Designing a nanobody against a Yersinia YqcC-like protein

The target is a YqcC-like domain-containing protein from the Yersinia pseudotuberculosis complex.

Target sequence: MKVPVSGNFWVESIIMSTENKVRQSLQDIEFAMRETDLWQTVPPEAEAFESNEPFSIDTMAAEQWLQWVFLPRMYALLELNGPFPTRFAITPYFEEALSGDGRPDYSALLAQLRCLDDLLNKESE

Starting nanobody: QLQLVESGGGLVQAGGSMRLSCAASRNVNNYVVGWHRQAPGKQRELVAKILDDVTKYADSVKGRFTISRDNTKNTVYLQMNSLKVEDTAVYYCAAYLYPRGRYYWGQGTQVTVSS

Backbone model:
Amino acid sequence: MKVPVSGNFWVESIIMSTENKVRQSLQDIEFAMRETDLWQTVPPEAEAFESNEPFSIDTMAAEQWLQWVFLPRMYALLELNGPFPTRFAITPYFEEALSGDGRPDYSALLAQLRCLDDLLNKESE
Amino acid sequence: QLQLVESGGGLVQAGGSMRLSCAASRNVNNYVVGWHRQAPGKQRELVAKILDDVTKYADSVKGRFTISRDNTKNTVYLQMNSLKVEDTAVYYCAAYLYPRGRYYWGQGTQVTVSS
């Protein structure tokens, strides 16, 4: 096969692959949350969004912060073509927050969160 | 409810500068905050928006306008330089939670650029 004539396919693929990888990772997180009944249909009260604490730990459960703060922020950053968060690994928080006797197995969700952490840390280098 | 109050509008000569402020009644750090404008007889259009330090501008204002925010004051600013007569409009502050959040709007502030 001859070299493509209409530009650098590899360069364009790398750029779109990065943004597409992030978008896919966010969708996979949403899917995993739905599969474990963590996804809510009614948003928190407006006051819950006024937290200045990390992970809104004073106003939201971890899964609420993920759904109503983190995912929306990430989708907005994709639309804005802006830099993604760095040094803000979220998986350890969720490993702690989702642990406990009698709770469902969240290993699929945690794997998707680790995938996103790895992706973002690679891009921030 | 979240309330947004614009200030800083008025009359300015073409080529001049003006700074608009949008004061929020509550913490808006998690909101996309932006400025829209509506000229007489036209539809409201996006001017600029900001989330964290990430910004987006309409093509018509790129290089002339700068959006910024002060998280300690719950305030978002629009610095408008090299103003043109076509920048004349009512400027509205807006805030929303992406992607499904309701928009909250201020009352607007008039900017009039005279030749």

The site spans helices and loops in two stretches of the target, roughly P43 to S56 and W68 to P83. The binder's three variable loops are CDR1, CDR2 and CDR3, and numbering runs sequentially along each chain. All structures and outcomes here come from comparing computed interfaces, and none is measured. Each trial alters the current lead, the best design up to that point.

What does P99A, in CDR3, do to the starting design?

Prediction: A large gain in modelled binding. The starting nanobody has no reliable placement on the target, whereas the variant settles with A99 against target F49 and W68. Alanine may suit this aromatic patch, or removing proline may free the loop to fit. This becomes the current lead.

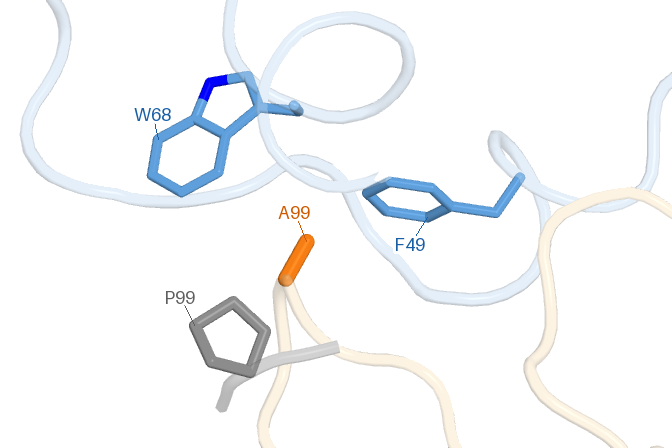
P99A near target F49 and W68, with the old binder laid onto the new pose, the old side chain gray, the new one orange and target residues blue. Only one of the repeated predictions is pictured each time, with dashes for its possible hydrogen bonds; some don't hold up in repeat predictions, and the text doesn't count them.

What follows from D52L in CDR2 together with A99T in CDR3?

Prediction: The pair is predicted to diminish binding greatly. In the lead, binder D52 forms a salt bridge with target R73, and A99 meets the aromatic patch. The variant cannot be placed with confidence. Either the missing charge or the larger, polar threonine could be responsible.

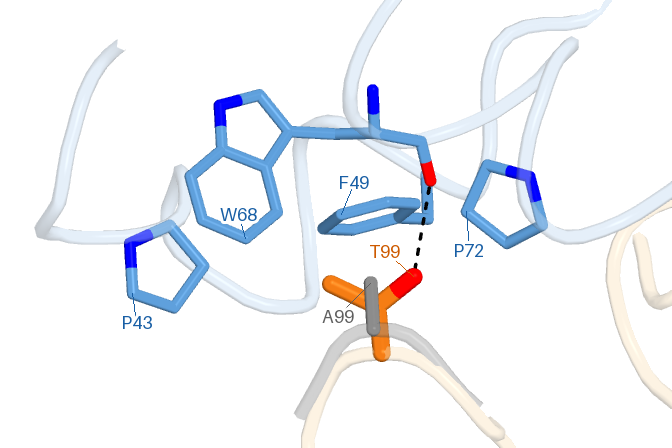
A99T with target P43, F49, W68 and P72.

How do Y98I and R100Y, both in CDR3, fare?

Prediction: The variant is less likely to bind, by the model. Binder I98 touches target P72 as tyrosine did. Y100 keeps arginine's contacts with target P43, P44, A46 and F49, drops E45 and adds a hydrogen bond to the A46 backbone. Such similar contacts do not clearly explain the loss.

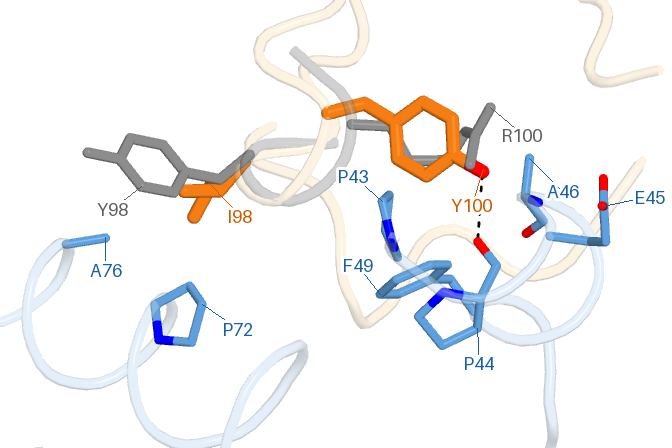
R100Y and Y98I with target P43 to A46, F49, P72 and A76.

What if N30Y in CDR1 accompanies A99V in CDR3?

Prediction: A large predicted loss. Binder N30 hydrogen-bonds to target R73 and the F49 backbone. Tyrosine instead lies against target F49, V69 and R73 and bonds to S56 and W65, while valine adds target P72 to alanine's contacts. Binder N29, L51 and D52 all lose contacts with target R73, so the added bulk may disturb the fit there.

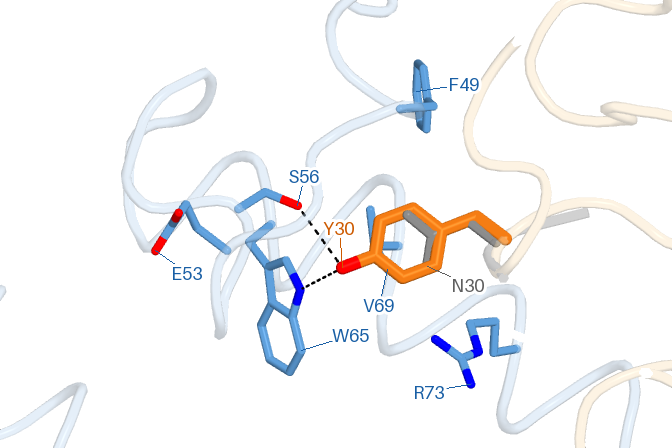
N30Y with target F49, S56, W65, V69 and R73.

What comes of V54I in CDR2 with Y98G in CDR3?

Prediction: By the model, binding becomes far less likely. Binder V54 rests on target L77, L80, G82 and P83, but isoleucine retains only L80. Glycine gives up target P72 and just grazes Y75. The nanobody shifts, rearranging its CDR1 contacts, and neither change can be blamed alone.

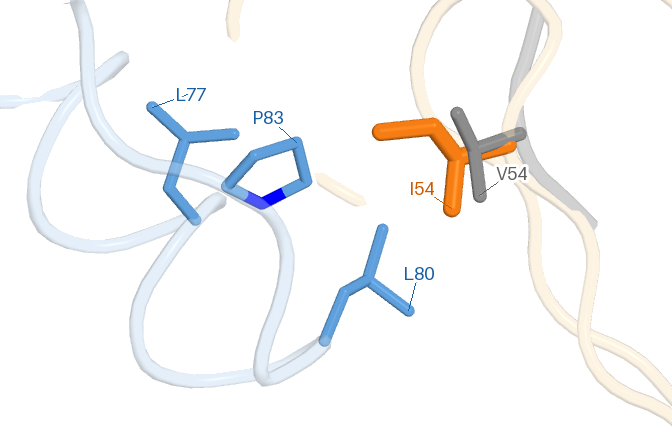
V54I with target L77, L80 and P83, the old binder laid onto the new pose.

How does the lead respond to N27G in CDR1?

Prediction: Modelled binding is essentially unchanged. Asparagine touches target E50 and hydrogen-bonds to N52 and the S51 backbone. Glycine makes a backbone-to-backbone bond with target E50, and binder N29 picks up a bond to target N52, which may compensate. The change is not kept.

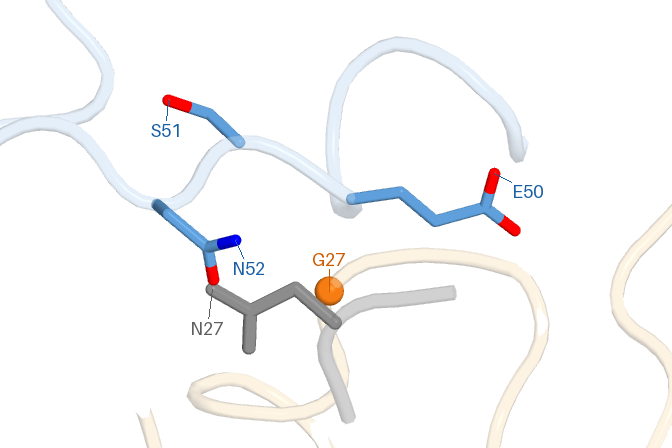
N27G with target E50, S51 and N52.

What is the effect of L97D in CDR3?

Prediction: It is predicted to diminish binding. Leucine sits against target A46 and F49, whereas aspartate finds no lasting partner, probably because a charge suits that nonpolar surface poorly. Contacts form elsewhere with target A76 and L80, but binder R26 and N27 lose their packing against target E50.

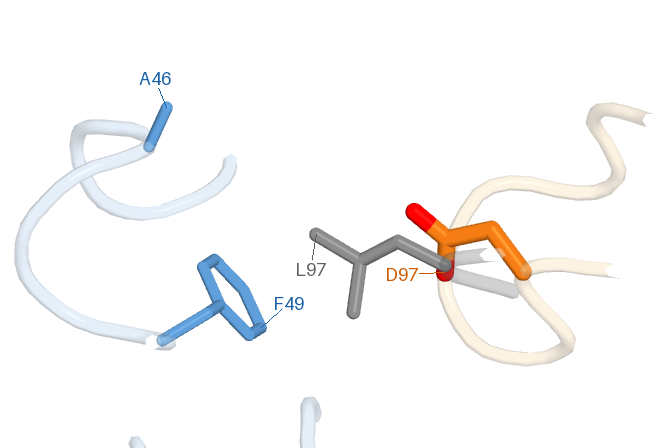
L97D with target A46 and F49.

What happens with N30G in CDR1?

Prediction: The model makes binding much less likely. Glycine has no side chain to reproduce asparagine's hydrogen bonds to target R73 and the F49 backbone, and no dependable pose remains. The compact amide may help hold CDR1 between the site's two stretches.

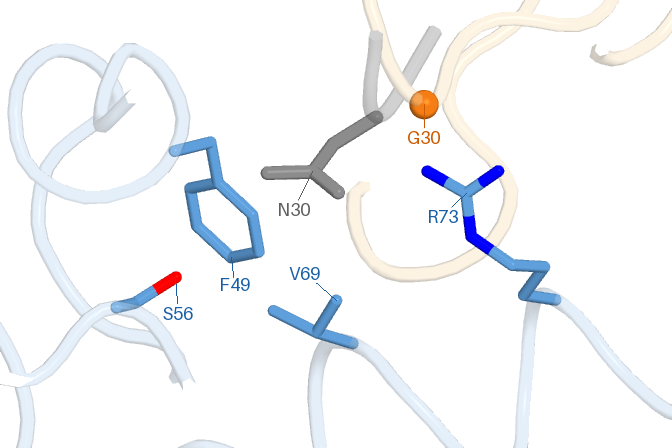
N30G with target F49, S56, V69 and R73.

Where does Y104Q, in CDR3, take the design?

Prediction: To a large predicted loss. The tyrosine only brushes target A46, yet with glutamine the nanobody has no convincing placement. Target contacts do not explain this, though the ring might support the shape of CDR3.

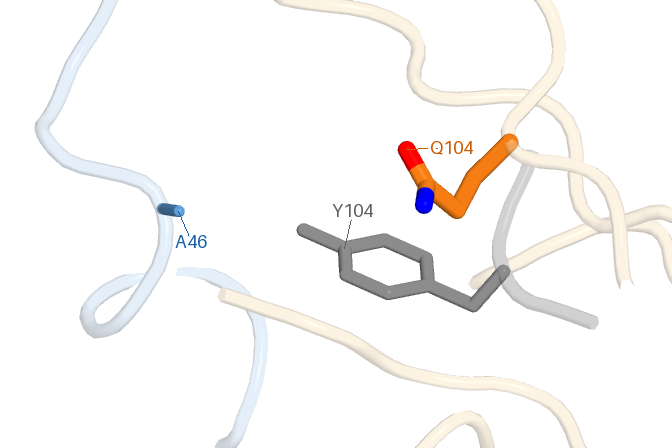
Y104Q with target A46.

What does L51V do in CDR2?

Prediction: It is predicted to boost binding. Leucine leans on target R73, while valine nestles against A76, L77 and L80, a nonpolar helical surface that plausibly suits it better. Binder N30 also gains target V69, although N29 loses a backbone hydrogen bond to target R73. L51V joins P99A in the current lead.

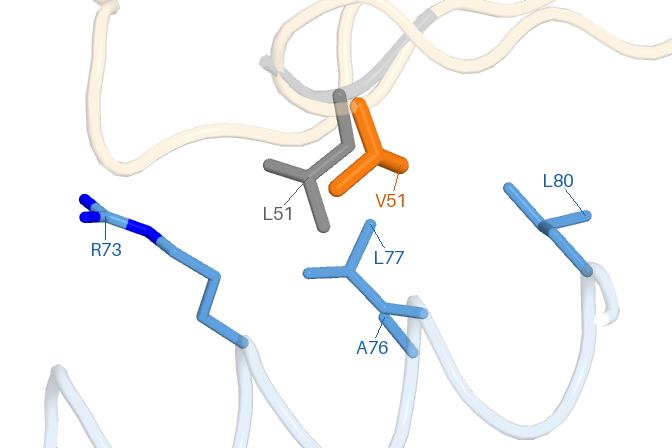
L51V with target R73, A76, L77 and L80.

How does CDR3 take Y98V combined with R100H?

Prediction: The variant is far more likely to bind, by the model. Valine keeps target P72 but lets go of A76. Histidine keeps target P43, E45, A46 and the hydrogen bond to the P44 backbone, giving up F49 and a bond to the P43 backbone. The contacts alone do not explain the gain. Smaller side chains may seat the loop more easily, but neither change is isolated. Both enter the current lead.

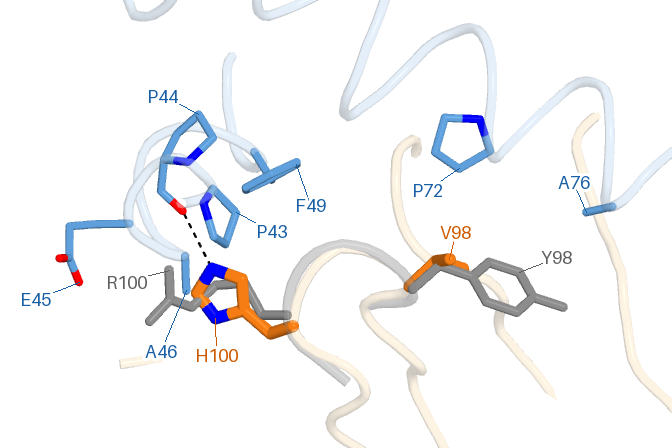
R100H and Y98V with target P43 to A46, F49, P72 and A76.

What about R26F and Y31R together in CDR1?

Prediction: Together they are predicted to diminish binding sharply. Both original residues engage target E50, R26 through a salt bridge and Y31 through a hydrogen bond. The variant has no trustworthy pose, so an arginine at 31 apparently cannot stand in for that arrangement.

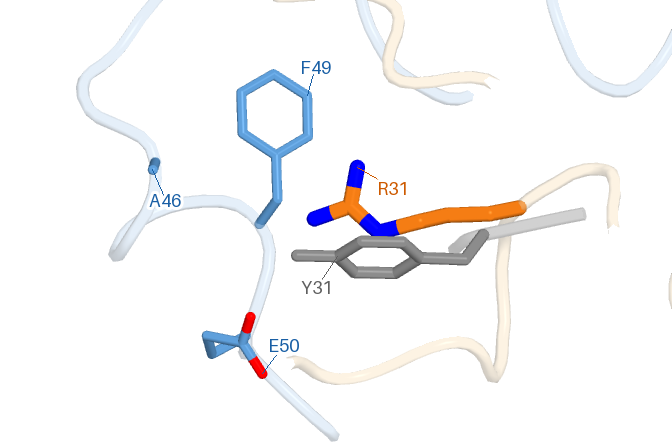
Y31R with target A46, F49 and E50.

How does N27E, in CDR1, compare with the lead?

Prediction: A predicted loss. Glutamate lies along target E50, S51 and N52 but lacks asparagine's hydrogen bonds to the latter two. Since glycine is tolerated here in an earlier lead, the cost may come from placing a negative charge beside target E50.

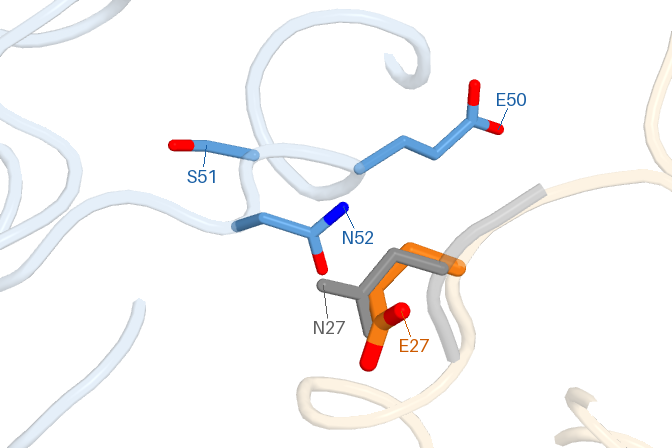
N27E with target E50, S51 and N52.

What results from Y31D in CDR1?

Prediction: Binding is far less likely, by the model. Tyrosine both rests against target E50 and hydrogen-bonds to it, while the aspartate variant has no reliable placement. The short acid lacks the ring's surface and may also repel E50.

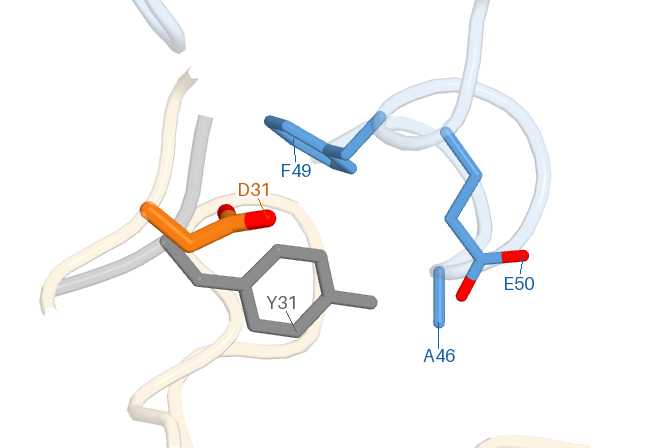
Y31D with target A46, F49 and E50, the variant laid onto the earlier design's pose.

What does D52L, in CDR2, do on its own?

Prediction: The change is predicted to diminish binding. Leucine still touches target R73 but cannot form aspartate's salt bridge, and binder N27 loses its bond to the target S51 backbone. An acid seems the better neighbour for this arginine.

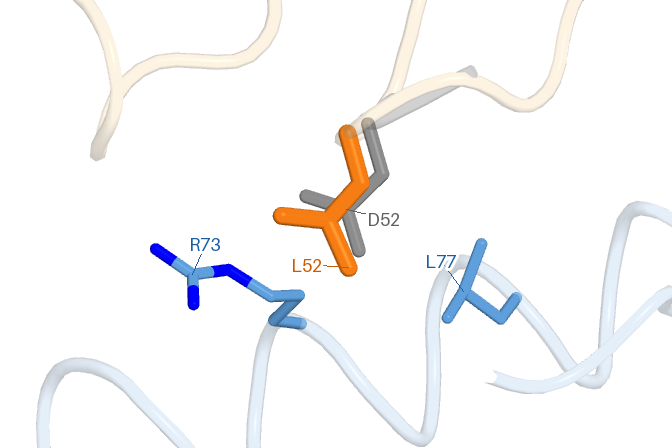
D52L with target R73 and L77.

How does N29Y fare in CDR1?

Prediction: No clear change in predicted binding. Asparagine hardly reaches target R73, whereas tyrosine lies against it, but the salt bridge from binder D52 to R73 disappears. One interaction may offset the other. The lead keeps N29.

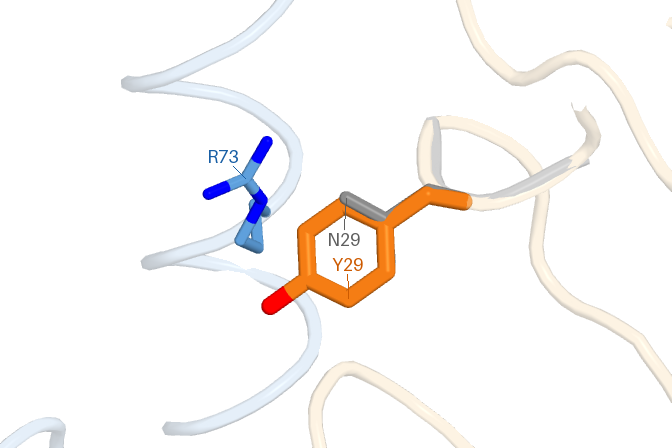
N29Y with target R73.

What does L97D do now that the lead also carries V51, V98 and H100?

Prediction: A large predicted loss. Leucine's contacts with target A46 and F49 give way to no credible pose at all. The direction matches the earlier trial, while the greater size suggests that a change's cost depends on the rest of the binder.

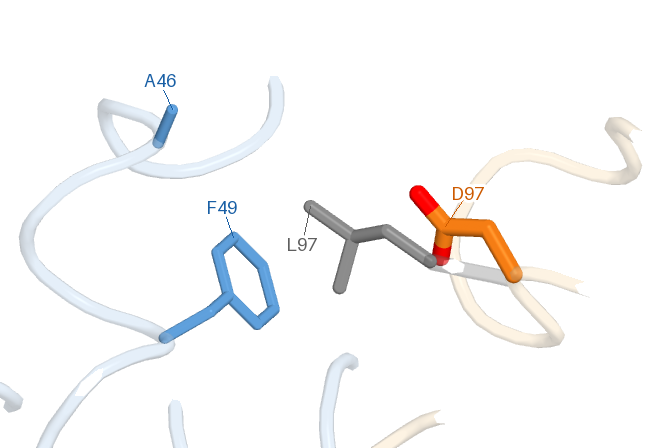
L97D with target A46 and F49.

What happens when D52Y in CDR2 is paired with H100G in CDR3?

Prediction: The pair is predicted to diminish binding considerably. Tyrosine touches target R73 without the salt bridge, and glycine loses histidine's hold on target P43 to A46. Binder N30 also loses its bond to target R73, and V51 leaves target A76 and L77. Each change's share is unknown.

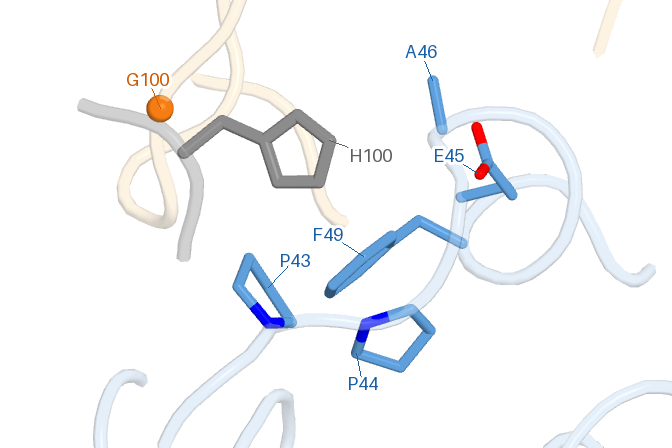
H100G with target P43 to A46 and F49.

What is the effect of Y31A in CDR1?

Prediction: The variant is much less likely to bind, by the model. Alanine cannot supply tyrosine's ring or its hydrogen bond to target E50, and the pose becomes uncertain. Because alanine is uncharged, the loss with aspartate probably reflects the missing tyrosine and not repulsion alone.

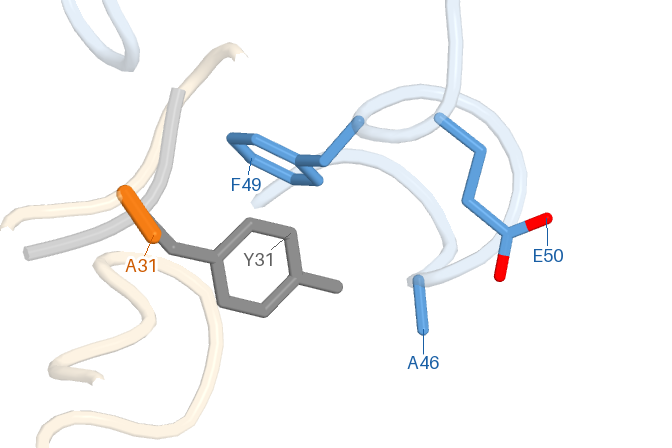
Y31A with target A46, F49 and E50.

The best design overall carries L51V, Y98V, P99A and R100H. It has a confidently modelled interface and is predicted to be far more likely to bind than the start.

Final nanobody: QLQLVESGGGLVQAGGSMRLSCAASRNVNNYVVGWHRQAPGKQRELVAKIVDDVTKYADSVKGRFTISRDNTKNTVYLQMNSLKVEDTAVYYCAAYLVAHGRYYWGQGTQVTVSS

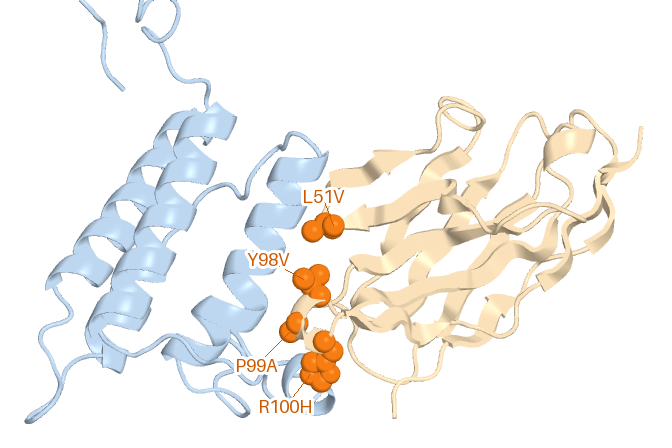
The whole final complex, with the target pale blue, the binder pale orange and side chains that differ from the start as orange spheres.

The predictions favor nonpolar side chains, mostly compact ones, over the target's nonpolar patches. In CDR3, that means L97 on target A46 and F49, A99 on target F49 and W68, and, as a pair, V98 on target P72 with H100 along target P43 to A46. In CDR2, V51 and V54 cover the surface around target L77 and L80.

At the charged spots, they favor matched polar partners: binder R26 and Y31 for target E50, and binder N30 and D52 for target R73. Binder Y104 is worth keeping despite its slight contact, while positions 27 and 29 allow some variation. The predictions argue against acids at binder positions 27, 31 and 97, proline at 99, and stripping the side chain from 30 or 31. Larger residues at 99 and glycine at 98 or 100 also look risky, though they appear only alongside other changes.